Target: DUF3597 domain-containing protein from Sphingomonadales.

Target sequence: MSVFGAIKDAIFGKDETPAAPASPPPAAAPAAAAPPPPPPPAPAAKPAPTAEAIYAVLDDRAKARGEDLNYKTSIVDLMKALGQDSSLENRKKLAGELGYTGDTNDSATMNIWLHEKTMERLLR

Starting minibinder sequence: QSEAEKEYIKLLKKYEKKFKKLEKELKKEGKKGKKSSKEKEKIEKKMDDVKDNYENTKLKLKRARQ

Predicted structure:
């Protein structure tokens, strides 16, 4: 599982297209077996998501964790809101996945780029 | 533009306060001896996150002032 893929899944839920090729009968039922706290109230995703919709999910996740996270400006806080590993090593993996070509030792520059690029990719 | 600058200054103050609180927690855990090794590591990881957020915000502020 890619680091970006985990972020996207945490925001939008598992959008499992592979279950679609066959008509596996009750595949959806097991995912809802424990009427869990709902997967995020992601917007109906047919139109491209907006930043506000993504921020609403992140806000709900931050509230659920009881943390004051600045996910609008910080890749570290965005990952923490989603329960993802926010370590430098994991951020470097994300940087490689998204195509960062700068100096990973300049973590402040990298982190600002990561946040922008992650949001850009989520908004596709 | 000055709105973004005000926000970054506010964030820097917030991160400074968080870091000071975590320093105090770390000192308290250090007094508990070796049994608190996991708690110390947890606090230190939070301090690293706050430090990263502080440096990121500081760079954003520098860019906003240019």
């Amino acid at each position: 599982m890619s680091v970006f893929g985990a972020i996207k899944d945490a925001i939008f839920g598992k959008d499992e297209t592979p279950a679609a090729p066959a008509s596996p009968p009750p595949a959806a039922a097991p995912a809802a077996a424990a009427p869990p706290p709902p997967p995020p109230p992601a917007p109906a995703a047919k139109p491209a998501p907006t930043a506000e919709a993504i921020y609403a999910v992140l806000d709900d996740r931050a509230k659920a964790r009881g943390e004051d996270l600045n996910y609008k400006t910080s890749i570290v806080d965005l990952m923490k809101a989603l329960g993802q590993d926010s370590s430098l090593e994991n951020r470097k993996k994300l940087a490689g996945e998204l195509g960062y070509t700068g100096d990973t030792n300049d973590s402040a520059t990298m982190n600002i780029w990561l946040h922008e690029k992650t949001m850009e990719r989520l908004l596709r | 533009q000055s709105e973004a600058e005000k926000e970054y200054i506010k964030l820097l103050k917030k991160y400074e306060k968080k870091f000071k609180k975590l320093e105090k927690e770390l000192k308290k855990e250090g007094k508990k001896g070796k049994k608190s090794s996991k708690e110390k590591e947890k606090i230190e990881k939070k301090m690293d996150d706050v430090k990263d957020n502080y440096e990121n915000t500081k760079l954003k502020l520098k860019r906003a002032r240019q």

Nothing was measured experimentally; all structures and binding effects were computational predictions.

## Mutant 1

The first mutations were valine 50 to alanine and asparagine 56 to aspartate: predicted binding improved. Binder position 56 hydrogen-bonded to and lay against target Asn111 both before and after, while position 50 never made lasting contact. Binder Tyr15 gained a hydrogen bond to target Asp77, which may have helped, but neither mutation could be credited alone. Both entered the baseline, the best design so far.

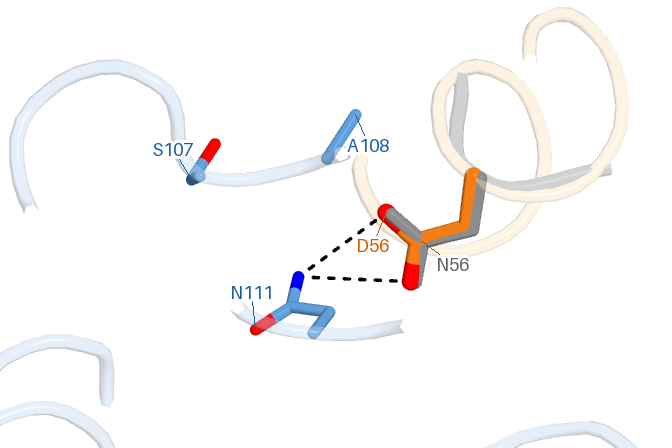
Asparagine 56 to aspartate, with the old side chain gray, the new one orange, and target Ser107, Ala108 and Asn111 blue. Here and below, any dashes link polar atoms that lie close in one sampled model; some don't hold up in repeat predictions, and the text doesn't count them.

## Mutant 2

The mutant with lysines 24 and 45 changed to arginine was expected to bind about as well as the baseline. Binder position 24 stayed off the interface, and position 45 lost its hydrogen bond to target Ser86, suggesting that this bond was dispensable. Neither mutation was kept.

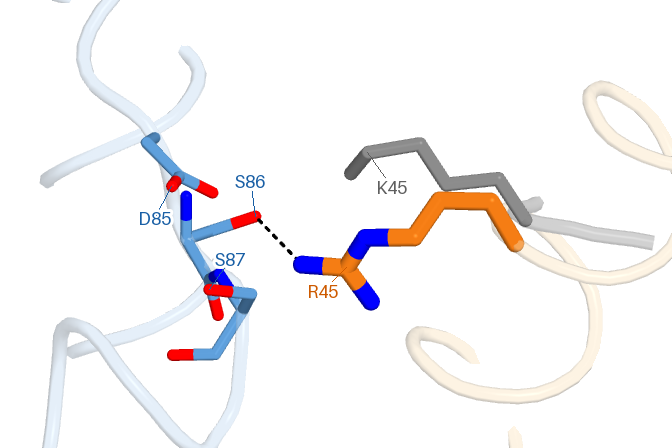
Lysine 45 to arginine, with target Asp85, Ser86 and Ser87.

## Mutant 3

Upon mutation of lysine 14 to valine, aspartate 49 to lysine, lysine 60 to tyrosine and arginine 63 to phenylalanine, the complex was predicted to form far less readily. Binder Lys14 and Asp49 had formed salt bridges with target Asp68 and Lys80, respectively. Removing one charge and reversing the other plausibly broke both, though no reliable structure emerged to show it. The baseline stood.

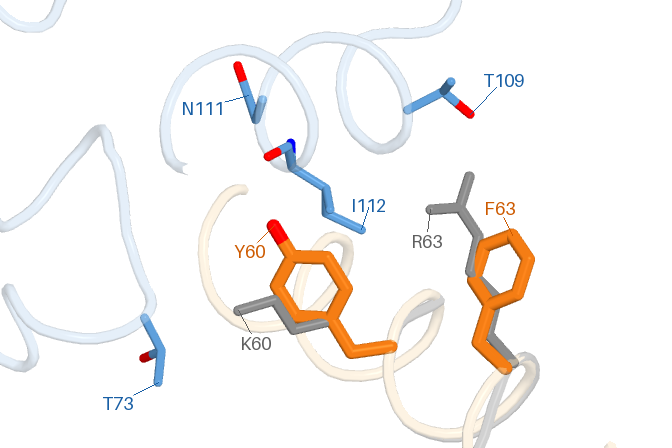
Lysine 60 to tyrosine and arginine 63 to phenylalanine, overlaid on the earlier pose, with target Thr73, Thr109, Asn111 and Ile112.

## Mutant 4

Our calculations indicated that lysine 14 to arginine, asparagine 53 to glutamine, glutamate 55 to arginine and arginine 63 to glutamate together strongly disfavored complex formation. Binder Lys14 had bonded to target Asp68 and Asn70, and binder Asn53 to target Ser74 and Asp77; the other two positions were peripheral. Longer side chains may have misaligned those bonds, but the mutant's placement was uncertain. It was dropped.

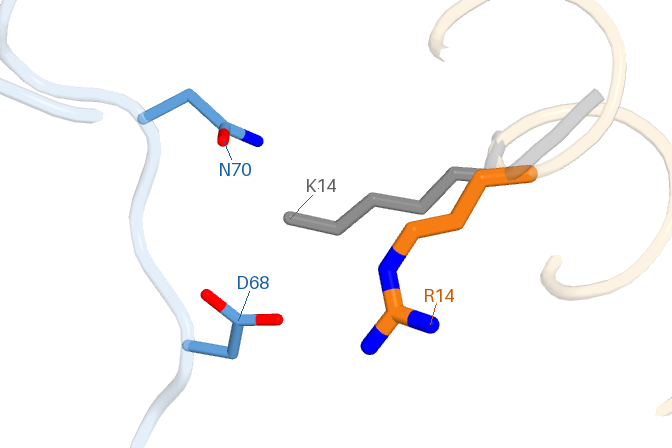
Lysine 14 to arginine, overlaid on the earlier pose, with target Asp68 and Asn70.

## Mutant 5

Lysine 45 to serine with aspartate 49 to glutamate was predicted to be detrimental relative to the baseline, and was not kept. Binder Glu49 preserved the packing against target Val76 and Lys80 and the salt bridge to the latter, and took over the hydrogen bond to target Ser86 from position 45. These contacts did not explain the decline.

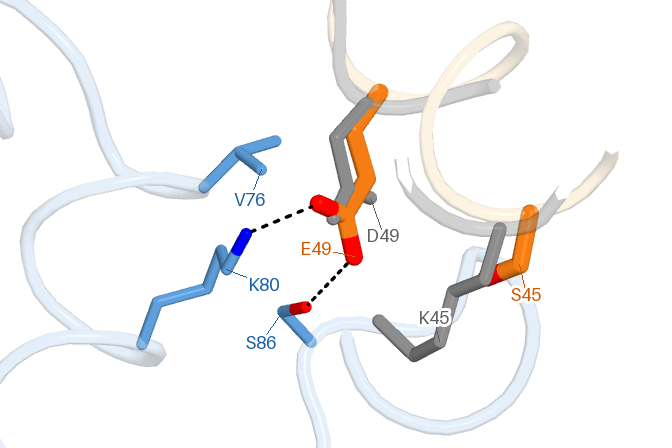
Aspartate 49 to glutamate and lysine 45 to serine, with target Val76, Lys80 and Ser86.

## Mutant 6

Next came lysine 14 to tyrosine, aspartate 56 to glycine, leucine 59 to asparagine and arginine 63 to glutamine: predicted binding worsened sharply. The new contacts could not be established. Binder Leu59 had rested on target Ala108, Thr109 and Ile112, a patch probably ill suited to polar asparagine. Position 14 also lost its charge, and glycine may have loosened the second helix. None was retained.

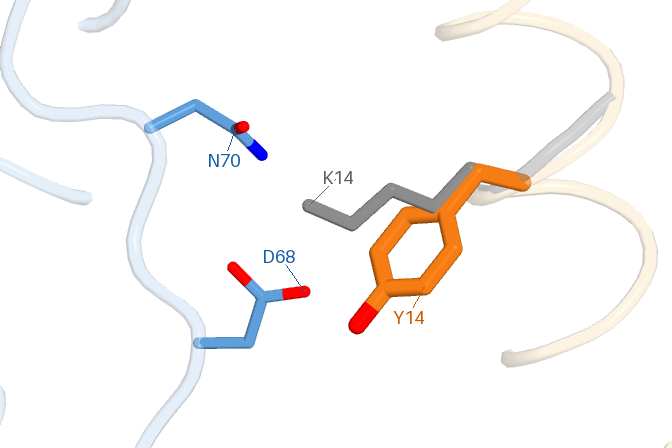
Lysine 14 to tyrosine, overlaid on the earlier pose, with target Asp68 and Asn70.

## Mutant 7

The mutant combining leucine 11 to asparagine, lysine 14 to proline, aspartate 52 to glutamate and leucine 59 to methionine was expected to bind far more weakly than the baseline. It gave no trustworthy complex and was discarded. Proline may have distorted the binder's first helix where Leu11 and Lys14 had met target Asn70. Binder Asp52's salt bridge to target Arg91 was also at stake.

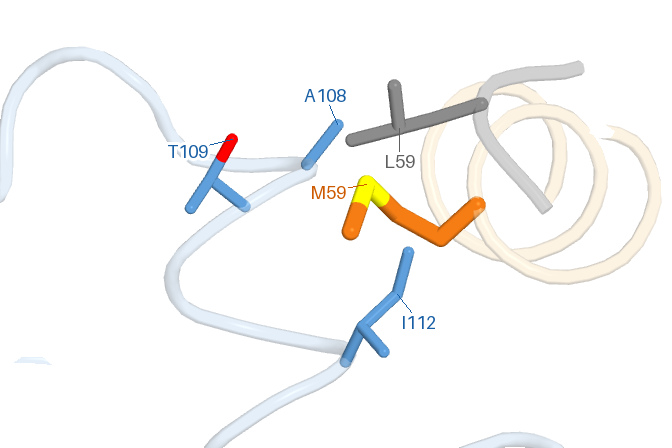
Leucine 59 to methionine, overlaid on the earlier pose, with target Ala108, Thr109 and Ile112.

## Mutant 8

Upon mutation of lysine 45 to arginine, glutamate 55 to aspartate, aspartate 56 to valine and lysine 60 to proline, the modelled complex formed far less readily. Binder Asp56 had hydrogen-bonded to target Asn111, which valine's side chain could not do, and proline probably disturbed the second helix opposite target Ile112. Without a dependable structure, the cause stayed open. The baseline was unchanged.

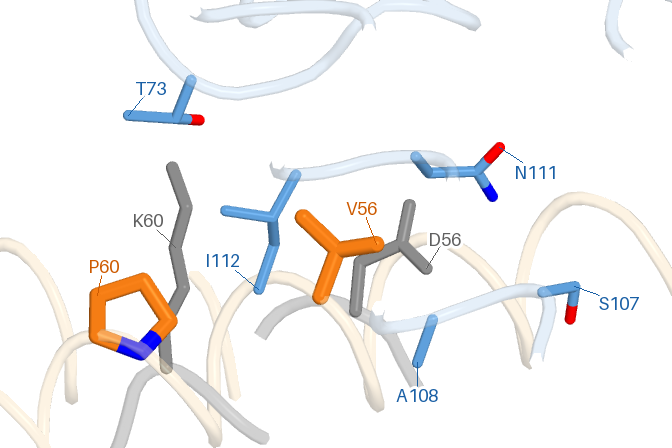
Aspartate 56 to valine and lysine 60 to proline, with target Thr73, Asn111 and Ile112.

## Mutant 9

Our calculations indicated that lysine 46 to aspartate with lysine 60 to leucine favored complex formation. On the binder's second helix, previously unengaged position 46 gained a salt bridge to target Lys80. Position 60 gave up a hydrogen bond to the backbone of target Thr73 but still lay against target Ile112, now as a fully nonpolar partner. Either mutation may have outweighed the loss of hydrogen bonds from binder Lys14 and Tyr15 to target Asn70. Both joined the baseline.

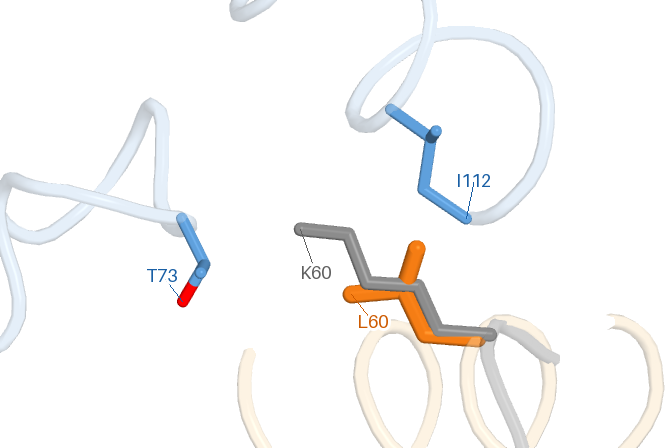
Lysine 60 to leucine, with target Thr73 and Ile112.

## Mutant 10

Lysine 10 to arginine, glutamate 23 to glutamine, lysine 24 to arginine and lysine 34 to proline were together predicted to be beneficial. Only binder Arg10 reached the target, grazing its Asn70, while binder Lys14 and Tyr15 recovered their hydrogen bonds to that residue. Pro34 might have stiffened the binder's loop, but no contribution was isolated. All four were carried forward.

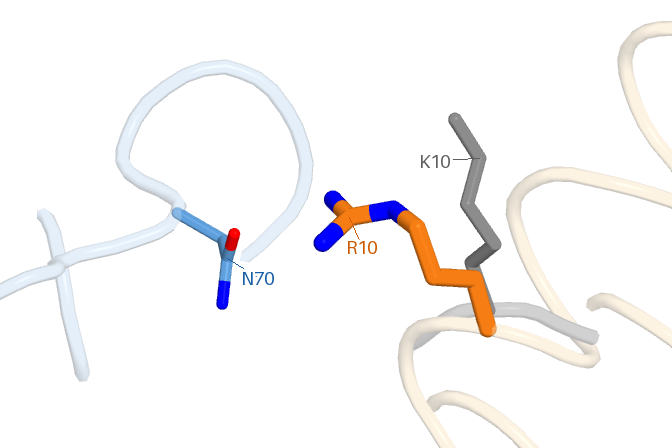
Lysine 10 to arginine, with target Asn70.

## Mutant 11

Here the mutations were aspartate 49 to threonine and asparagine 53 to glutamine: predicted binding worsened greatly. Binder Thr49 only brushed target Val76 and Lys80, forfeiting the salt bridge and a hydrogen bond to target Ser86. Binder Gln53 still bonded to target Ser74 and Asp77 but no longer packed against Val76. Lost charge pairing and a looser fit were plausible causes. Neither mutation was adopted.

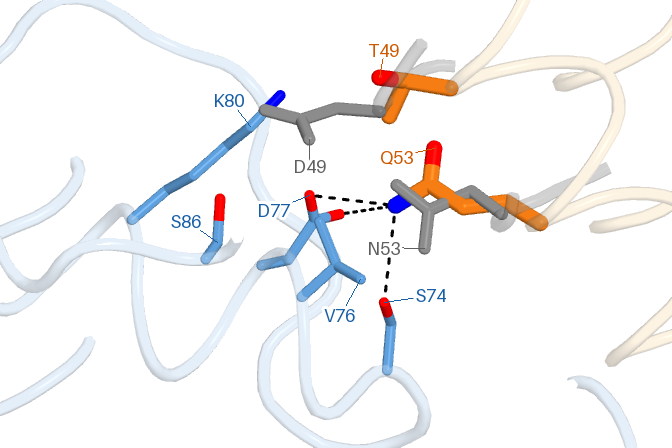
Asparagine 53 to glutamine and aspartate 49 to threonine, with target Ser74, Val76, Asp77, Lys80 and Ser86.

## Mutant 12

The mutant with leucine 11 to phenylalanine and leucine 60 to alanine was expected to bind much more weakly, and was set aside. Binder Phe11 lay against target Asn70 as leucine had, but the small Ala60 scarcely reached target Ile112. The salt bridges from binder Lys14 and Asp46 also disappeared, suggesting a disturbance beyond the mutated sites.

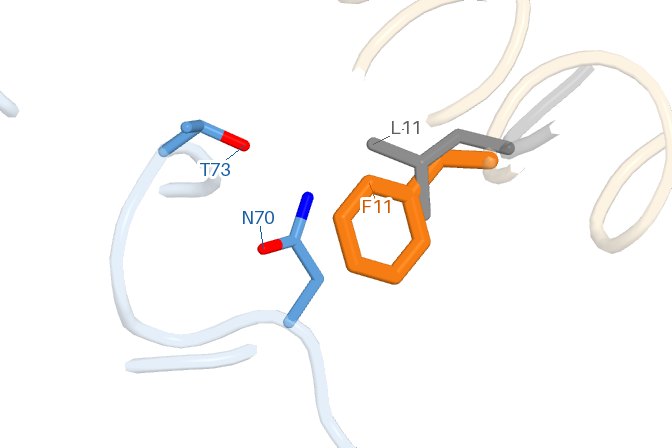
Leucine 11 to phenylalanine, with target Asn70 and Thr73.

## Mutant 13

Upon mutation of arginine 10 to lysine and leucine 59 to serine, the complex was predicted to form less readily. Binder position 10 lost its glancing contact with target Asn70. Where Leu59 had covered target Ala108, Thr109 and Ile112, serine only skimmed Ala108 and Ile112, so reduced hydrophobic packing may have contributed. The baseline remained.

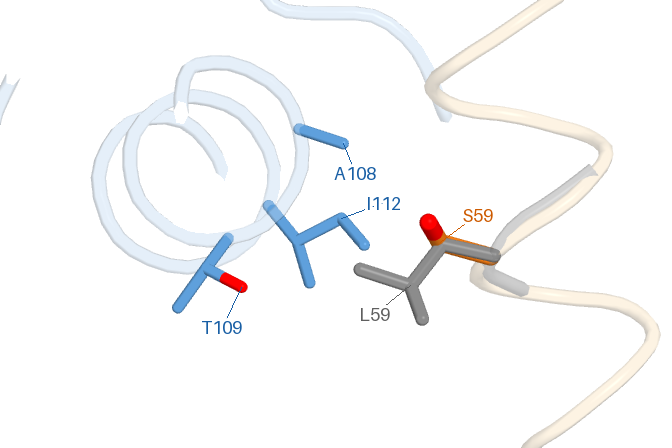
Leucine 59 to serine, with target Ala108, Thr109 and Ile112.

## Mutant 14

Our calculations indicated that lysine 18 to arginine, aspartate 49 to glutamate, aspartate 52 to asparagine and asparagine 53 to serine strongly disfavored complex formation. Binder Arg18 still put a positive charge near target Lys80, and Glu49 matched aspartate's contacts. However, neutral Asn52 lost the salt bridge to target Arg91, and the shorter Ser53 held target Ser74 but released Val76 and Asp77. Those losses were the likeliest explanation. Nothing was carried forward.

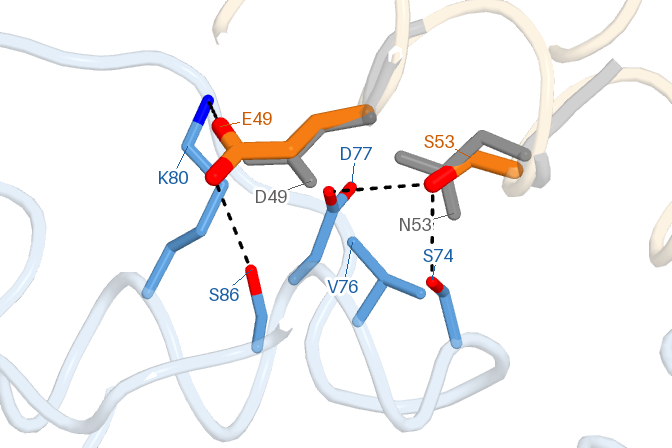
Aspartate 49 to glutamate and asparagine 53 to serine, with target Ser74, Val76, Asp77, Lys80 and Ser86.

## Mutant 15

Phenylalanine 19 to methionine with aspartate 56 to threonine was predicted to be roughly neutral, and was not adopted. Binder position 19 stayed clear of the target. Thr56 preserved the hydrogen bond and packing with target Asn111 and added contact with target Ile112, suggesting that this position did not require a negative charge.

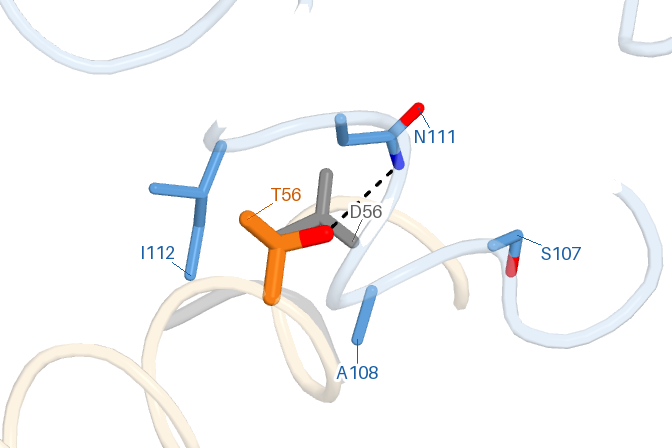
Aspartate 56 to threonine, with target Ser107, Ala108, Asn111 and Ile112.

## Mutant 16

This mutant carried lysine 14 to glutamate and asparagine 53 to aspartate: predicted binding worsened severely. Binder Glu14 faced target Asp68 with a like charge in place of a salt bridge. Binder Asp53 kept its contacts with target Ser74 and Val76 but could no longer donate a hydrogen bond to the acidic Asp77. Repulsion at either site could have explained the result. Both mutations were dropped.

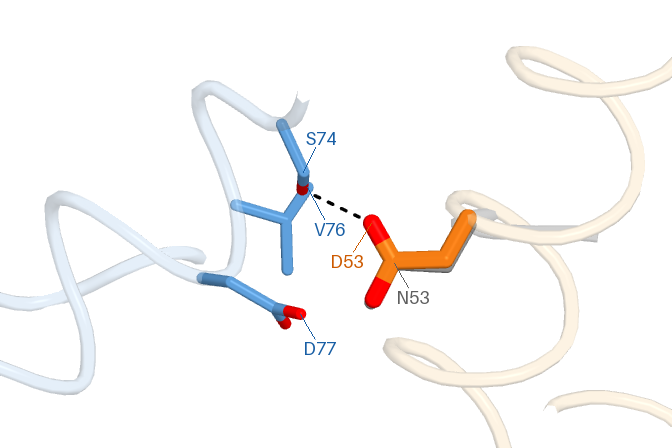
Asparagine 53 to aspartate, with target Ser74, Val76 and Asp77.

## Mutant 17

The mutant combining aspartate 46 to tyrosine, aspartate 49 to valine, leucine 59 to glutamine and leucine 60 to glutamate was expected to bind far more weakly. It removed both acidic partners of target Lys80 and replaced both leucines against target Ile112 with polar residues. Both regions probably suffered, although the binder could not be placed reliably. The baseline held.

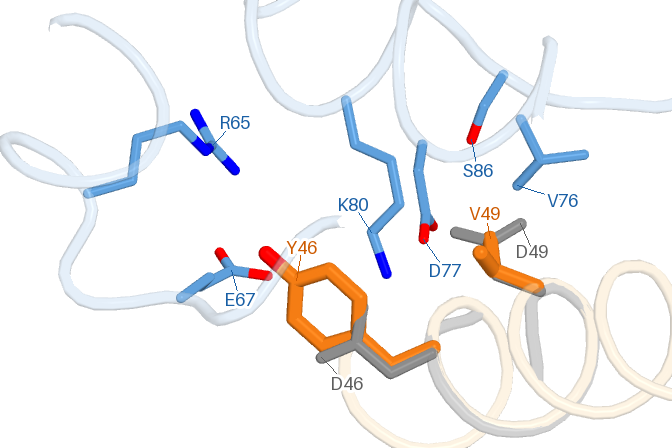
Aspartate 49 to valine and aspartate 46 to tyrosine, overlaid on the earlier pose, with target Val76, Asp77, Lys80 and Ser86.

## Mutant 18

Upon mutation of lysine 31 to alanine and glutamate 39 to arginine, the modelled complex formed about as readily. Neither binder position engaged the target consistently before or after, which probably explained the lack of effect. Neither mutation was kept.

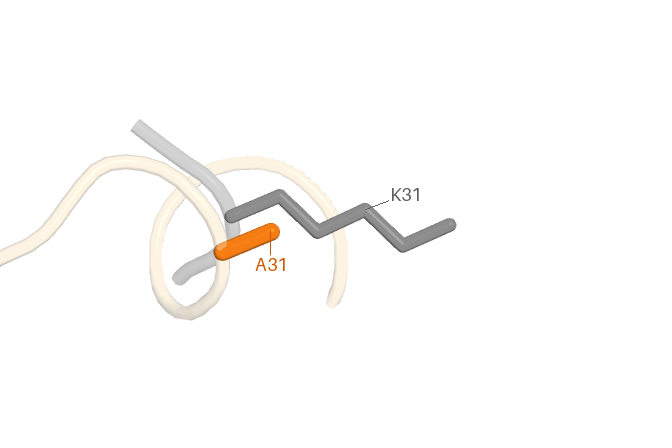
Lysine 31 to alanine, with no target residue near enough to draw.

## The best design and its lessons

Mutant 10, which included the mutations of mutants 1 and 9, was the best overall and was predicted to bind far better than the starting design.

Final sequence: QSEAEKEYIRLLKKYEKKFKKLQRELKKEGKKGPKSSKEKEKIEKDMDDAKDNYEDTKLLLKRARQ

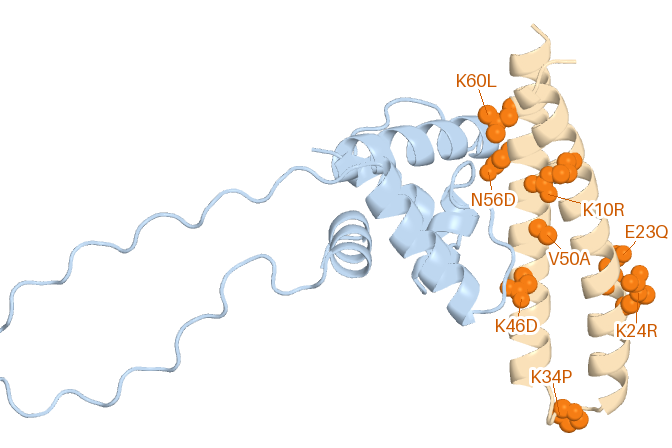
The final complex, with the target pale blue, the binder pale orange and side chains that differ from the start as orange spheres.

The predictions favored matched charges and hydrogen bonds beside a small hydrophobic patch. In the confidently modelled final interface, the binder's first helix used positive Lys14 against target Asp68, nonpolar Leu11 against target Asn70, and Tyr15 for hydrogen bonds to target Asn70 and Asp77.

On the binder's second helix, the predictions favored aspartates at 46 and 49 for target Lys80 and at 52 for target Arg91. Position 53 suited asparagine, a compact neutral amide that bonded to target Ser74 and Asp77 while resting on Val76. Position 56 accepted aspartate or threonine as a hydrogen-bonding partner for target Asn111, and leucines at 59 and 60 covered the patch around target Ile112.

Because mutations always came in groups, lessons about single positions remained inferences. Within that limit, the predictions argued against removing or reversing the paired charges, placing acids opposite target Asp68 or Asp77, resizing binder residues 49 and 53, making 59 and 60 small or polar, and putting proline or glycine into the contacting helices.